# Design review: a minibinder against a Pirellulaceae cupin domain protein

The target was a cupin domain protein from Pirellulaceae, possibly a single domain of a longer chain. Its site consisted of loops and adjoining strands, with small nonpolar surfaces set among charged side chains.

Target sequence: MNRAKTAPQLVDLTALPAVACPCGTARRAFEDRPEFPGTVHLTEITTAARTHYHKEHSEVYVILECESDAAIELDGTLHPVRPLTAILIPAGVRHRAVGEMKTIILSTPNFDAGDEHFDQEKPSSQ

Starting minibinder, 79 residues: DERAEIEALLREVERAIERYLAENPESDYLADDLTTPEYVKNRIRRARTLREAERAVRYLDRYLAQQPGATSVAELLAQ

Co-folded model of the target and the binder:
């Protein structure tokens, strides 16, 4: 077994490339470390996206900064947030951010864009 | 006094939302998601400066760009 696979890693999240997402931007670290089957996201939320859920993934949000009226909608209920609020969102829980915020998201297993699901089909076929 | 300008901007936002729904009668997402329009209107009502109110309009513009019909407040008002 090669010890390089267990070596520590230090990452400046702000130096990672921003990737566009429906609610703003994300910067992702630790997408492929086998000893830590999870991904750390720095996410800047600048608009609302659709309520969604994950079938395989759980997430923890840690709020770093937010507007005073910012909230997390969980299974249809709005929960006010403030800096240093932490939210555990298990697989299956419908959620979305409301208002502008900067968050850390810890997702496990590793991030998979294909594990984002919605209860209502988009109206392009309707 | 920026209060009058902020209140005028709020009325524009209300009008834009009304026009969007009239022009997109098949759009269930905006009609079903009353949280986002109400959040934006409340931010504008509570804004202390025009800059704060305009930031809320940009939040709404980003939301509208993702909806069926892909539009903005300015485009909706420019008919």
């Amino acid at each position: 077994m090669n010890r390089a696979k267990t070596a520590p890693q230090l990452v400046d999240l702000t130096a990672l490339p921003a990737v566009a997402c429906p609610c703003g931007t994300a910067r992702r670290a630790f997408e492929d470390r086998p000893e830590f089957p999870g991904t750390v996201h720095l996410t800047e939320i600048t608009t609302a996206a659709r309520t969604h859920y994950h079938k395989e993934h759980s997430e923890v949000y840690v709020i770093l900064e937010c507007e005073s009226d910012a909230a997390i909608e969980l299974d249809g209920t709005l929960h006010p947030v403030r800096p240093l609020t932490a939210i555990l969102i298990p697989a299956g829980v419908r959620h979305r951010a409301v208002g502008e915020m900067k968050t850390i998201i810890l997702s496990t297993p590793n991030f998979d864009a294909g594990d984002e699901h919605f209860d209502q089909e988009k109206p392009s076929s309707q | 006094d920026e209060r009058a300008e902020i209140e005028a901007l709020l009325r524009e936002v209300e009008r834009a939302i009304e026009r969007y729904l009239a022009e997109n009668p098949e759009s269930d997402y905006l009609a079903d998601d009353l949280t986002t329009p109400e959040y934006v209107k409340n931010r504008i009502r509570r804004a202390r400066t025009l800059r704060e109110a305009e930031r809320a309009v940009r939040y709404l513009d980003r939301y509208l760009a993702q909806q069926p019909g892909a539009t903005s407040v300015a485009e909706l008002l420019a008919q």

Every structure and binding effect described here was computed, and none was measured.

The starting binder engaged mainly through helices 2 and 3. On helix 2, Y39 lay against target D69, V98 and G99, while R43 and R46 paired with the acidic patch formed by target E67, D69 and E100. On helix 3, Y59, R62 and Y63 covered the target loop from T46 to A48. Each step applied script-chosen substitutions to the incumbent, the best binder up to that point.

1. The variant carrying D28K, Y39A and Y59F showed a large loss of predicted affinity. It could not be placed reliably, so only the old contacts offered clues. Alanine removed the ring lying on target D69, V98 and G99, and phenylalanine lacked the hydroxyl with which binder Y59 probably made its hydrogen bonds to the backbone of target A48 and G99. Either could have been costly, whereas binder D28 had only grazed target Q120. The starting design remained the incumbent.

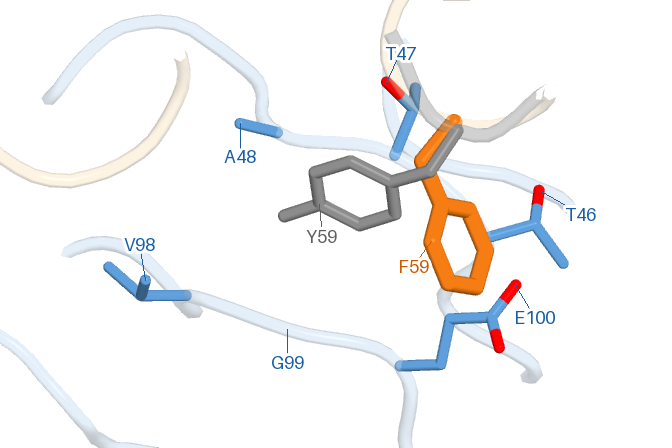
Y59F laid onto the earlier pose near target T47, A48 and G99, with the old side chain gray, the new one orange and target residues blue. Throughout, dashed lines are the polar contacts of just the one model drawn; the discussion ignores those that don't recur across predictions.

2. Owing to T36V, Y39F and Q66R, the modelled complex strengthened greatly. Binder F39 kept the ring contacts with target D69, V98 and G99, while V36 gave up a hydrogen bond to target R96. Binder R66 retained the hydrogen bond to the backbone of target P22 and added packing against P22 and T47. Binder R43 also traded a salt bridge with target E67 for one with D69. Better packing may have helped, but no single substitution could be credited. All three were carried forward.

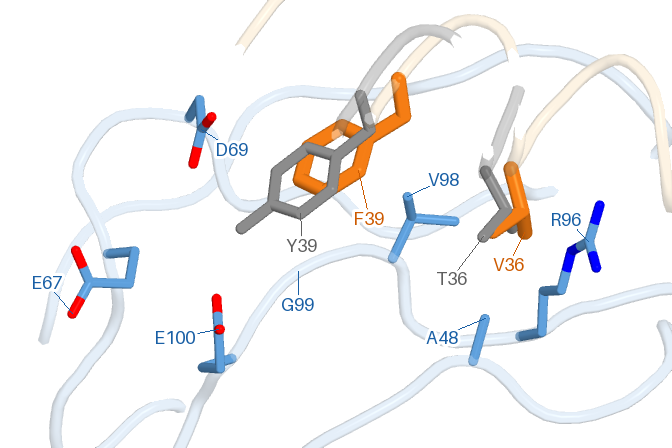
Y39F and T36V with target A48, D69, R96, V98 and G99.

3. P25R, R58E and A70G made the design a far worse predicted binder. None of the original residues had held a steady target contact, and the variant had no dependable pose, so contacts did not explain the loss. Altered loop flexibility or the charge reversal on helix 3 may have contributed. The incumbent stood.

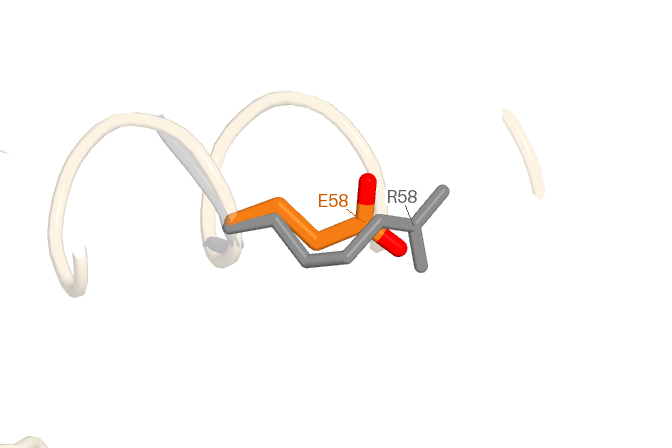
R58E laid onto the earlier pose, with no target residue close enough to draw.

4. When I17M, D28A and S72T were introduced into the incumbent, predicted binding improved. Binder D28, in a loop, had only brushed target E121 and K122, and alanine made no lasting contact there. Positions 17, on helix 1, and 72, in a loop, stayed out of the interface. The contacts gave no clear reason for the gain, and the variant became the incumbent.

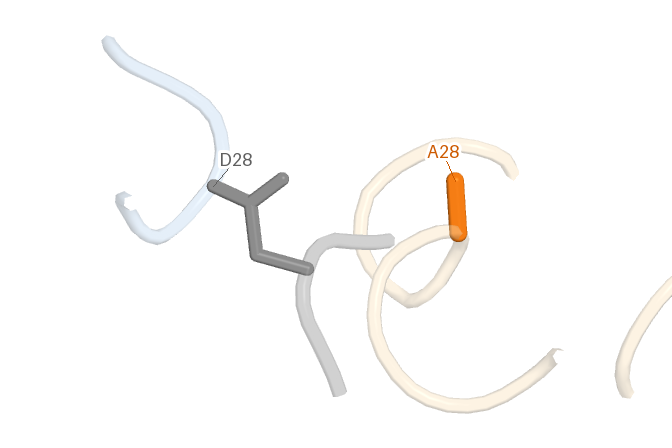
D28A with the old binder laid onto the new pose and no target residue within drawing range.

5. The E26L, S27L and A65E variant suffered a large loss of predicted affinity. Binder E26 had rested against target P123, whereas leucine only skimmed P123 and S124. Binder positions 27 and 65 had no steady contact before or after. Adjacent leucines may have suited a previously polar loop poorly, although their effect was not isolated. The substitutions were dropped.

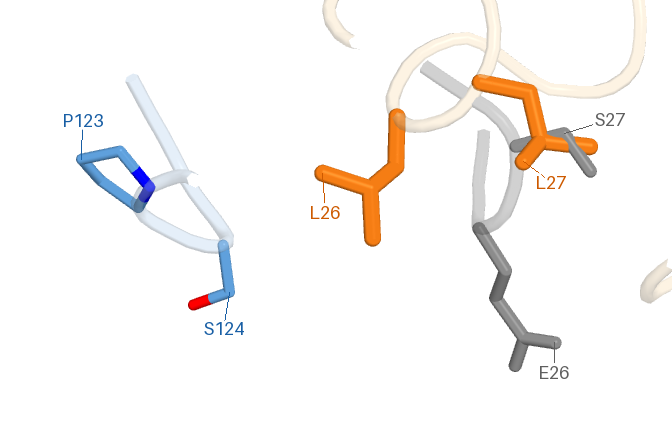
E26L and S27L near target P123 and S124, with the old binder laid onto the new pose.

6. With V36I, F39M and Y63F, the modelled complex weakened sharply. Binder I36 gained packing against target A48 and V98, but M39 lost touch with V98. Binder F63 still lay on target A48 without the backbone hydrogen bond to T47, and binder Y29 came away from target R50. A flexible methionine was plausibly a poor stand-in for a flat ring, though the lost hydrogen bond could also have mattered. The incumbent was kept.

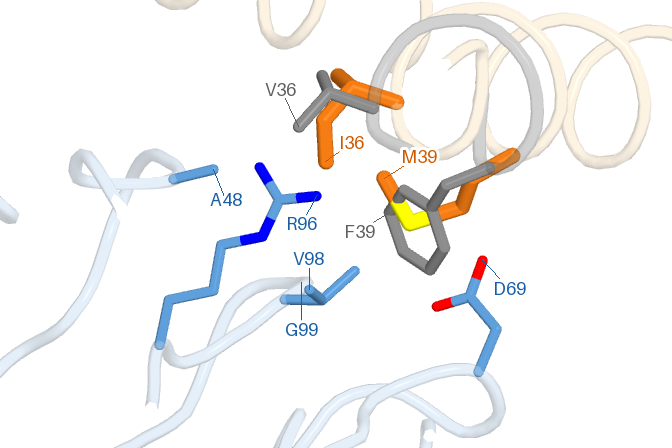
F39M and V36I with target A48, D69, R96, V98 and G99.

7. F39L and R43N made the design bind far worse in the prediction, which settled on no reliable pose. Leucine replaced the ring over target V98 and G99. Asparagine, short and neutral, could not reproduce the salt bridges from binder R43 to target D69 and E100. Helix 2 had probably lost both shape and charge complementarity, and neither substitution was retained.

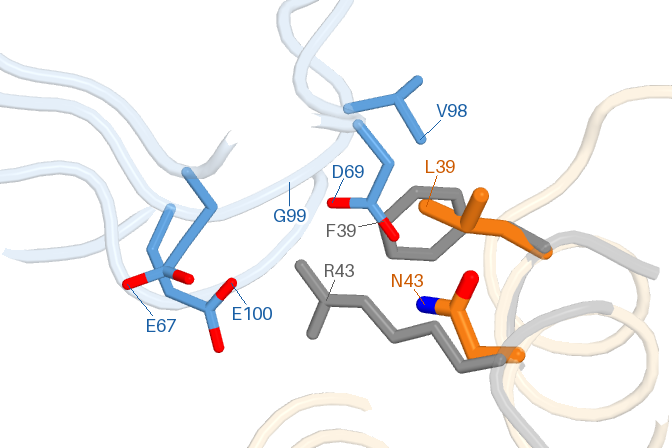
R43N and F39L laid onto the earlier pose beside target D69, V98, G99 and E100.

8. When D33A and F39V entered the incumbent, computed binding was greatly weakened. The variant's placement was uncertain, but alanine removed the carboxylate that had paired with target R96. Valine, small and branched, seemed unlikely to span target D69, V98 and G99 as phenylalanine had, and is generally less suited to a helix. The incumbent stayed.

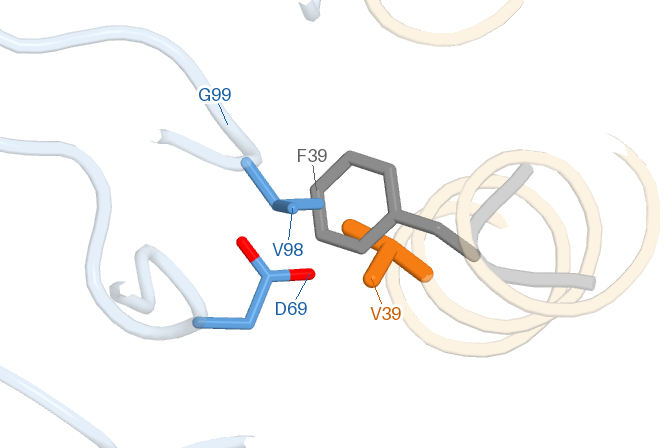
F39V with target D69, V98 and G99.

9. The variant with R43T and R55M showed a steep fall in predicted affinity. Binder R43 had formed salt bridges with target D69 and E100, and binder R55 with target E67. No trustworthy pose emerged, but both replacements were neutral, suggesting that this acidic patch needed positive charge opposite it. Both arginines were kept.

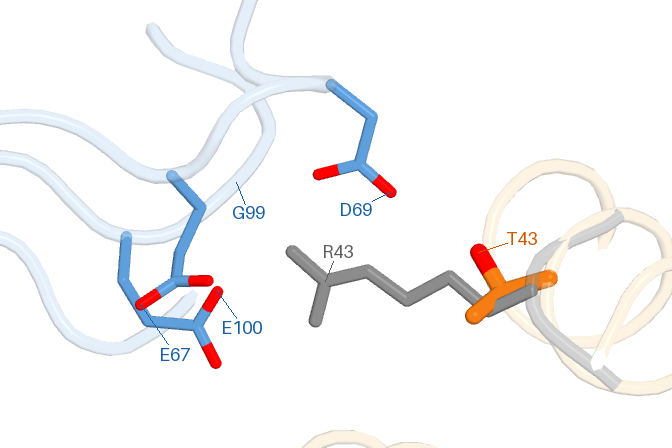
R43T laid onto the earlier pose near target E67, D69 and E100.

10. Owing to P37A and A65E, the predicted complex strengthened. Neither position held a steady target contact, but binder D32 gained hydrogen bonds to the side chain and backbone of target T51, while approaching the like-charged E73. Binder D33 lost its salt bridge to target R96. Removing a proline may have let helix 2 settle differently, though this was not tested alone. Both substitutions were carried forward, so A65E, part of the loss in step 5, was tolerated in this setting.

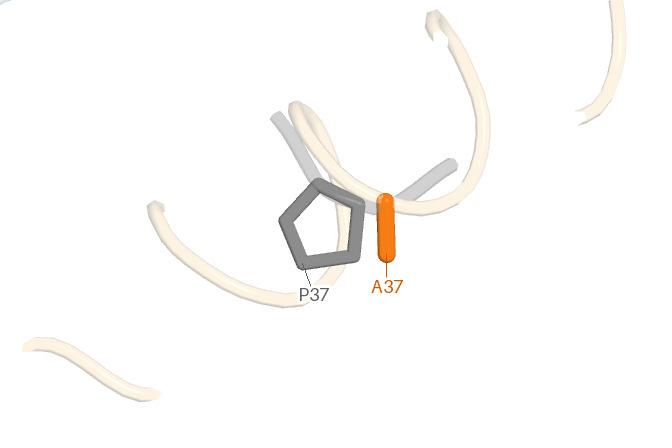
P37A, with no target residue near enough to draw.

11. P25G, A28G and K41R left the design binding about as well as before in the prediction. Binder A28, which by then rested on target Q120, became a glycine that only grazed Q120 and E121. Binder Y29 and D32 picked up contacts with target R50, perhaps in compensation, while positions 25 and 41 remained outside the interface. The incumbent was not replaced.

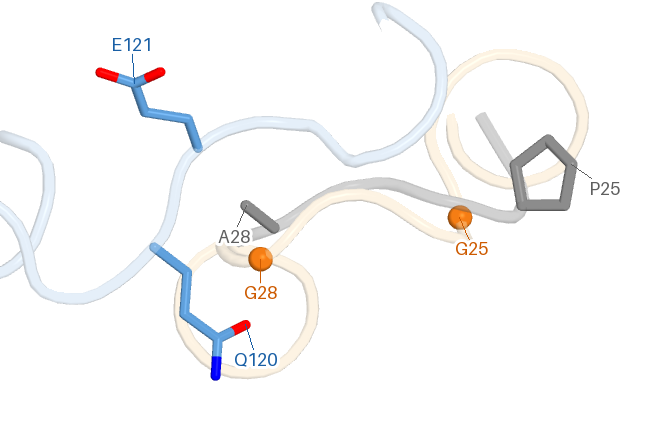
A28G and P25G with target Q120 and E121.

12. When T35N, F39M and R62Y were introduced, predicted binding was severely weakened and the pose became uncertain. Binder T35 had leaned on target L78, and binder R62 had combined a hydrogen bond to the backbone of target T46, packing on T47 and a salt bridge with E100. Tyrosine could not supply that charge, and methionine again removed the ring at binder position 39. Any of the three could have contributed, and none was kept.

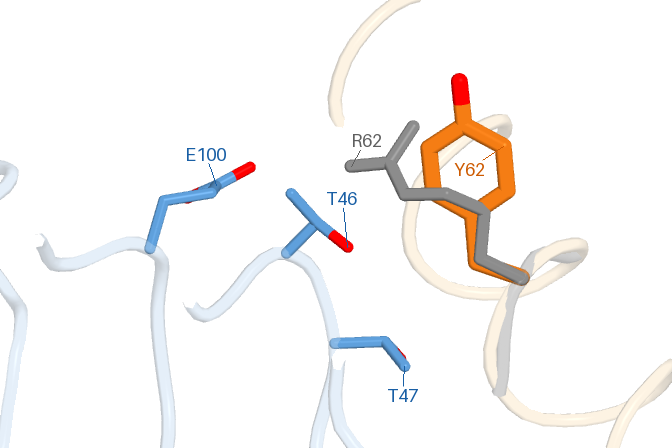
R62Y laid onto the earlier pose beside target T46, T47 and E100.

13. The V13T and F39Y variant lost predicted affinity. Binder Y39 kept the ring contacts and added a hydrogen bond to target E67, but binder R43 lost its salt bridge to target D69, and binder R55 switched from target E67 to E100. The hydroxyl may have disturbed the neighbouring charge pairs. V13T made no steady target contact but could have destabilized helix 1. The incumbent stood.

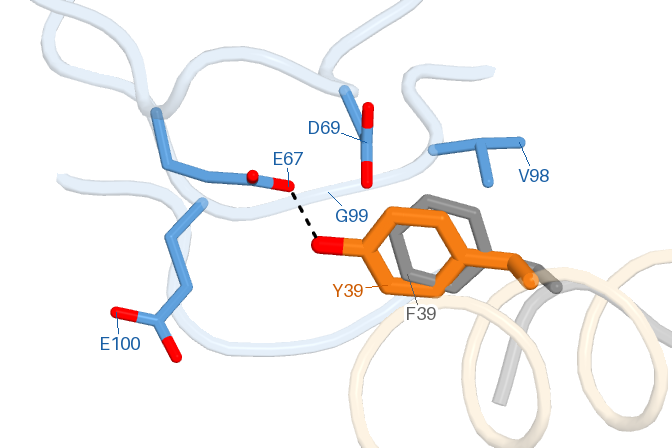
F39Y with target E67, D69, V98, G99 and E100.

14. With A28D, A31D and R43A, the modelled complex weakened. The new aspartates kept much the same contacts as the alanines, with target Q120 and, faintly, R96. Binder A43, however, lost the salt bridges to target D69 and E100, and binder R55 moved from target E67 to E100. The missing arginine was the likeliest cause, in keeping with steps 7 and 9. The variant was set aside.

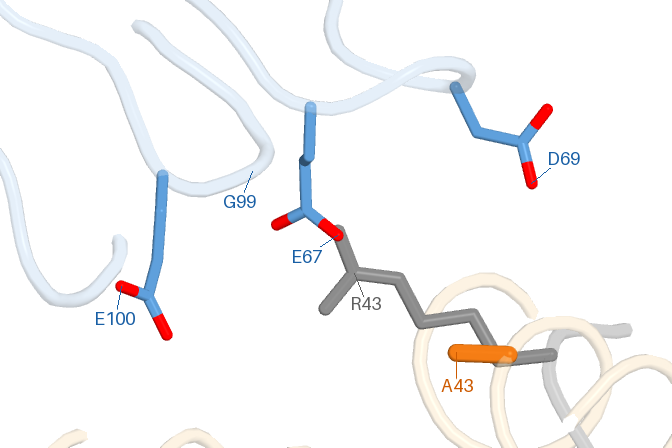
R43A with target E67, D69, G99 and E100.

15. D32A and P68I made the design a worse predicted binder. Binder A32 kept a backbone hydrogen bond to target R96 but lost the salt bridge with it and the hydrogen bonds to T51. Binder I68 only brushed target R50, and binder R66 shifted its hydrogen bond from target P22 to T46. New contacts from binder Y20 and Q67 apparently did not make up for the aspartate's polar network. The incumbent was retained.

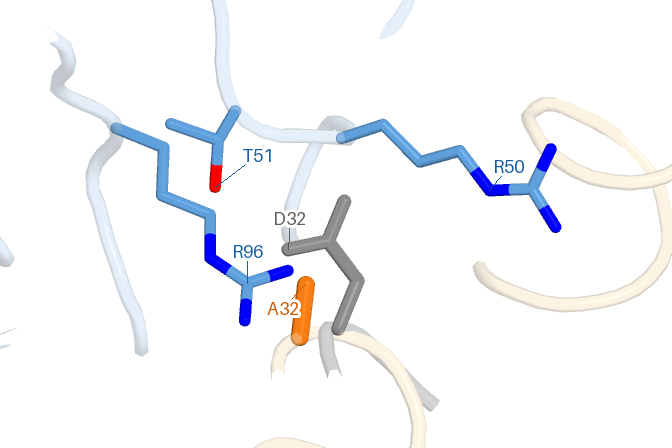
D32A with target R50, T51 and R96.

16. When A28D, L30Y and R66Q were introduced into the incumbent, computed binding was essentially unchanged. Binder D28 added a hydrogen bond to the backbone of target E121, and binder Y30 made no steady contact. Binder Q66 lay against target P22 without arginine's hydrogen bond or its contact with target T47. Either the changes offset each other or these positions mattered little. None was carried forward.

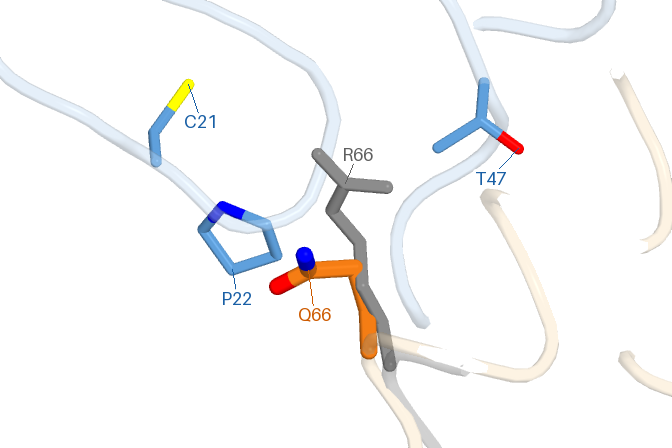
R66Q with target C21, P22 and T47.

17. The variant combining D32Y, R43N and P68Y showed a large drop in predicted affinity and could not be positioned with confidence. It removed both the carboxylate facing target T51 and R96 and the positive charge facing target D69 and E100. Those losses seemed more important than that of binder P68, which had scarcely reached target K122. The incumbent stayed.

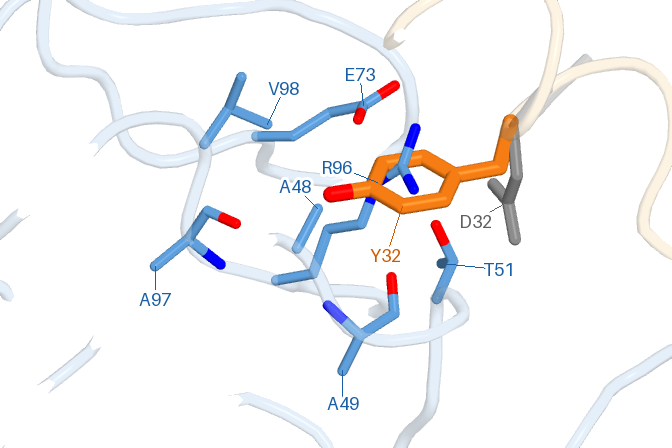
D32Y laid onto the earlier pose near target T51, E73 and R96.

18. With Y29N and A31W, the modelled complex held about as well as before. Binder Y29 had lain against target R50 and F118 and hydrogen-bonded to the backbone of Q120, whereas asparagine only grazed R50. Binder W31 gained a hydrogen bond to target E73, and binder D32 added packing on target R50, which may have balanced the loss. The incumbent was kept.

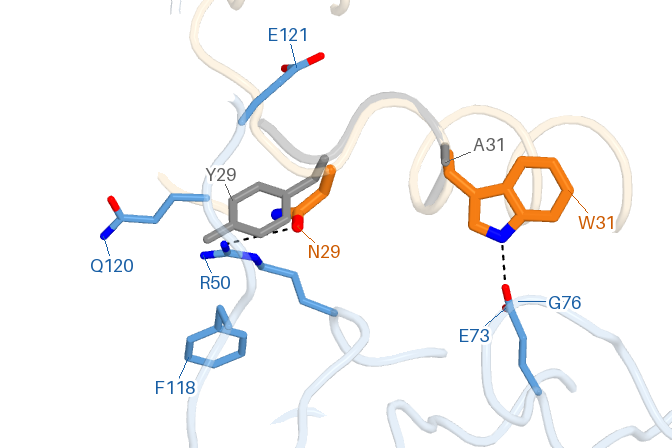
Y29N and A31W with target R50, E73, F118 and Q120.

19. A28Q, T35W and F39Y made the design bind far worse in the prediction. Binder Q28 met target K122 instead of Q120, W35 lay on target R96 instead of L78, and Y39 hydrogen-bonded to target D69. Despite some gains elsewhere, binder D32 lost its backbone hydrogen bond to target R96, and binder R62 lost its polar links to target T46 and E100. The bulky tryptophan and the added hydroxyl may both have shifted the interface. The variant was not adopted.

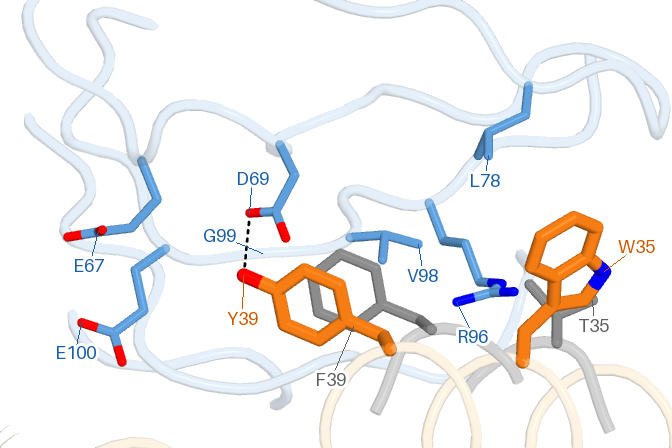
F39Y and T35W with target D69, L78, R96 and V98.

The best design overall came from step 10. It carried I17M, D28A, T36V, P37A, Y39F, A65E, Q66R and S72T, had a confidently modelled interface, and was predicted to bind far better than the start.

Final sequence: DERAEIEALLREVERAMERYLAENPESAYLADDLTVAEFVKNRIRRARTLREAERAVRYLDRYLERQPGATTVAELLAQ

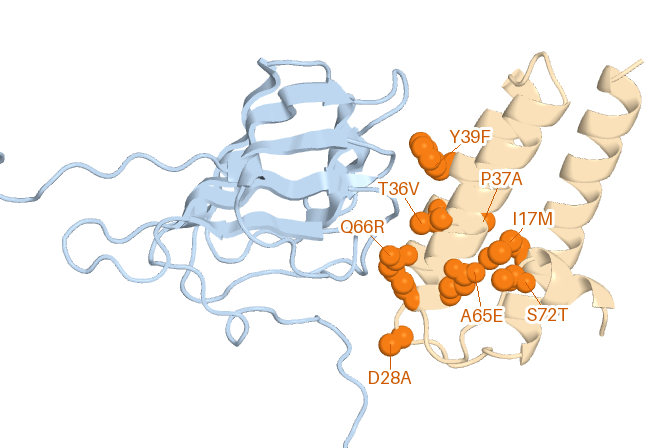
The whole final complex, with the target pale blue, the binder pale orange and side chains that differ from the start as orange spheres.

The predictions favored a binder with phenylalanine at position 39, over target D69, V98 and G99, and arginine at 43, facing target D69 and E100. Binder R46, R55 and R62 supplied further positive charge to the acidic patch. Aspartate at binder position 32 suited target T51 and R96, and a compact threonine at 35 sat against target L78. Binder Y59 and Y63 offered rings and hydrogen bonds to the target's T46 to A48 loop. Binder positions 28, 29 and 66 appeared more tolerant.

The predictions disfavored variants with an aliphatic residue at binder position 39, a neutral residue at 43 or no carboxylate at 32. Restoring tyrosine at 39, replacing T35, or removing the hydroxyl at 59 or 63 also accompanied losses. Because substitutions always came in groups, these preferences remained inferences, best supported for the ring at 39 and the positive charge at 43.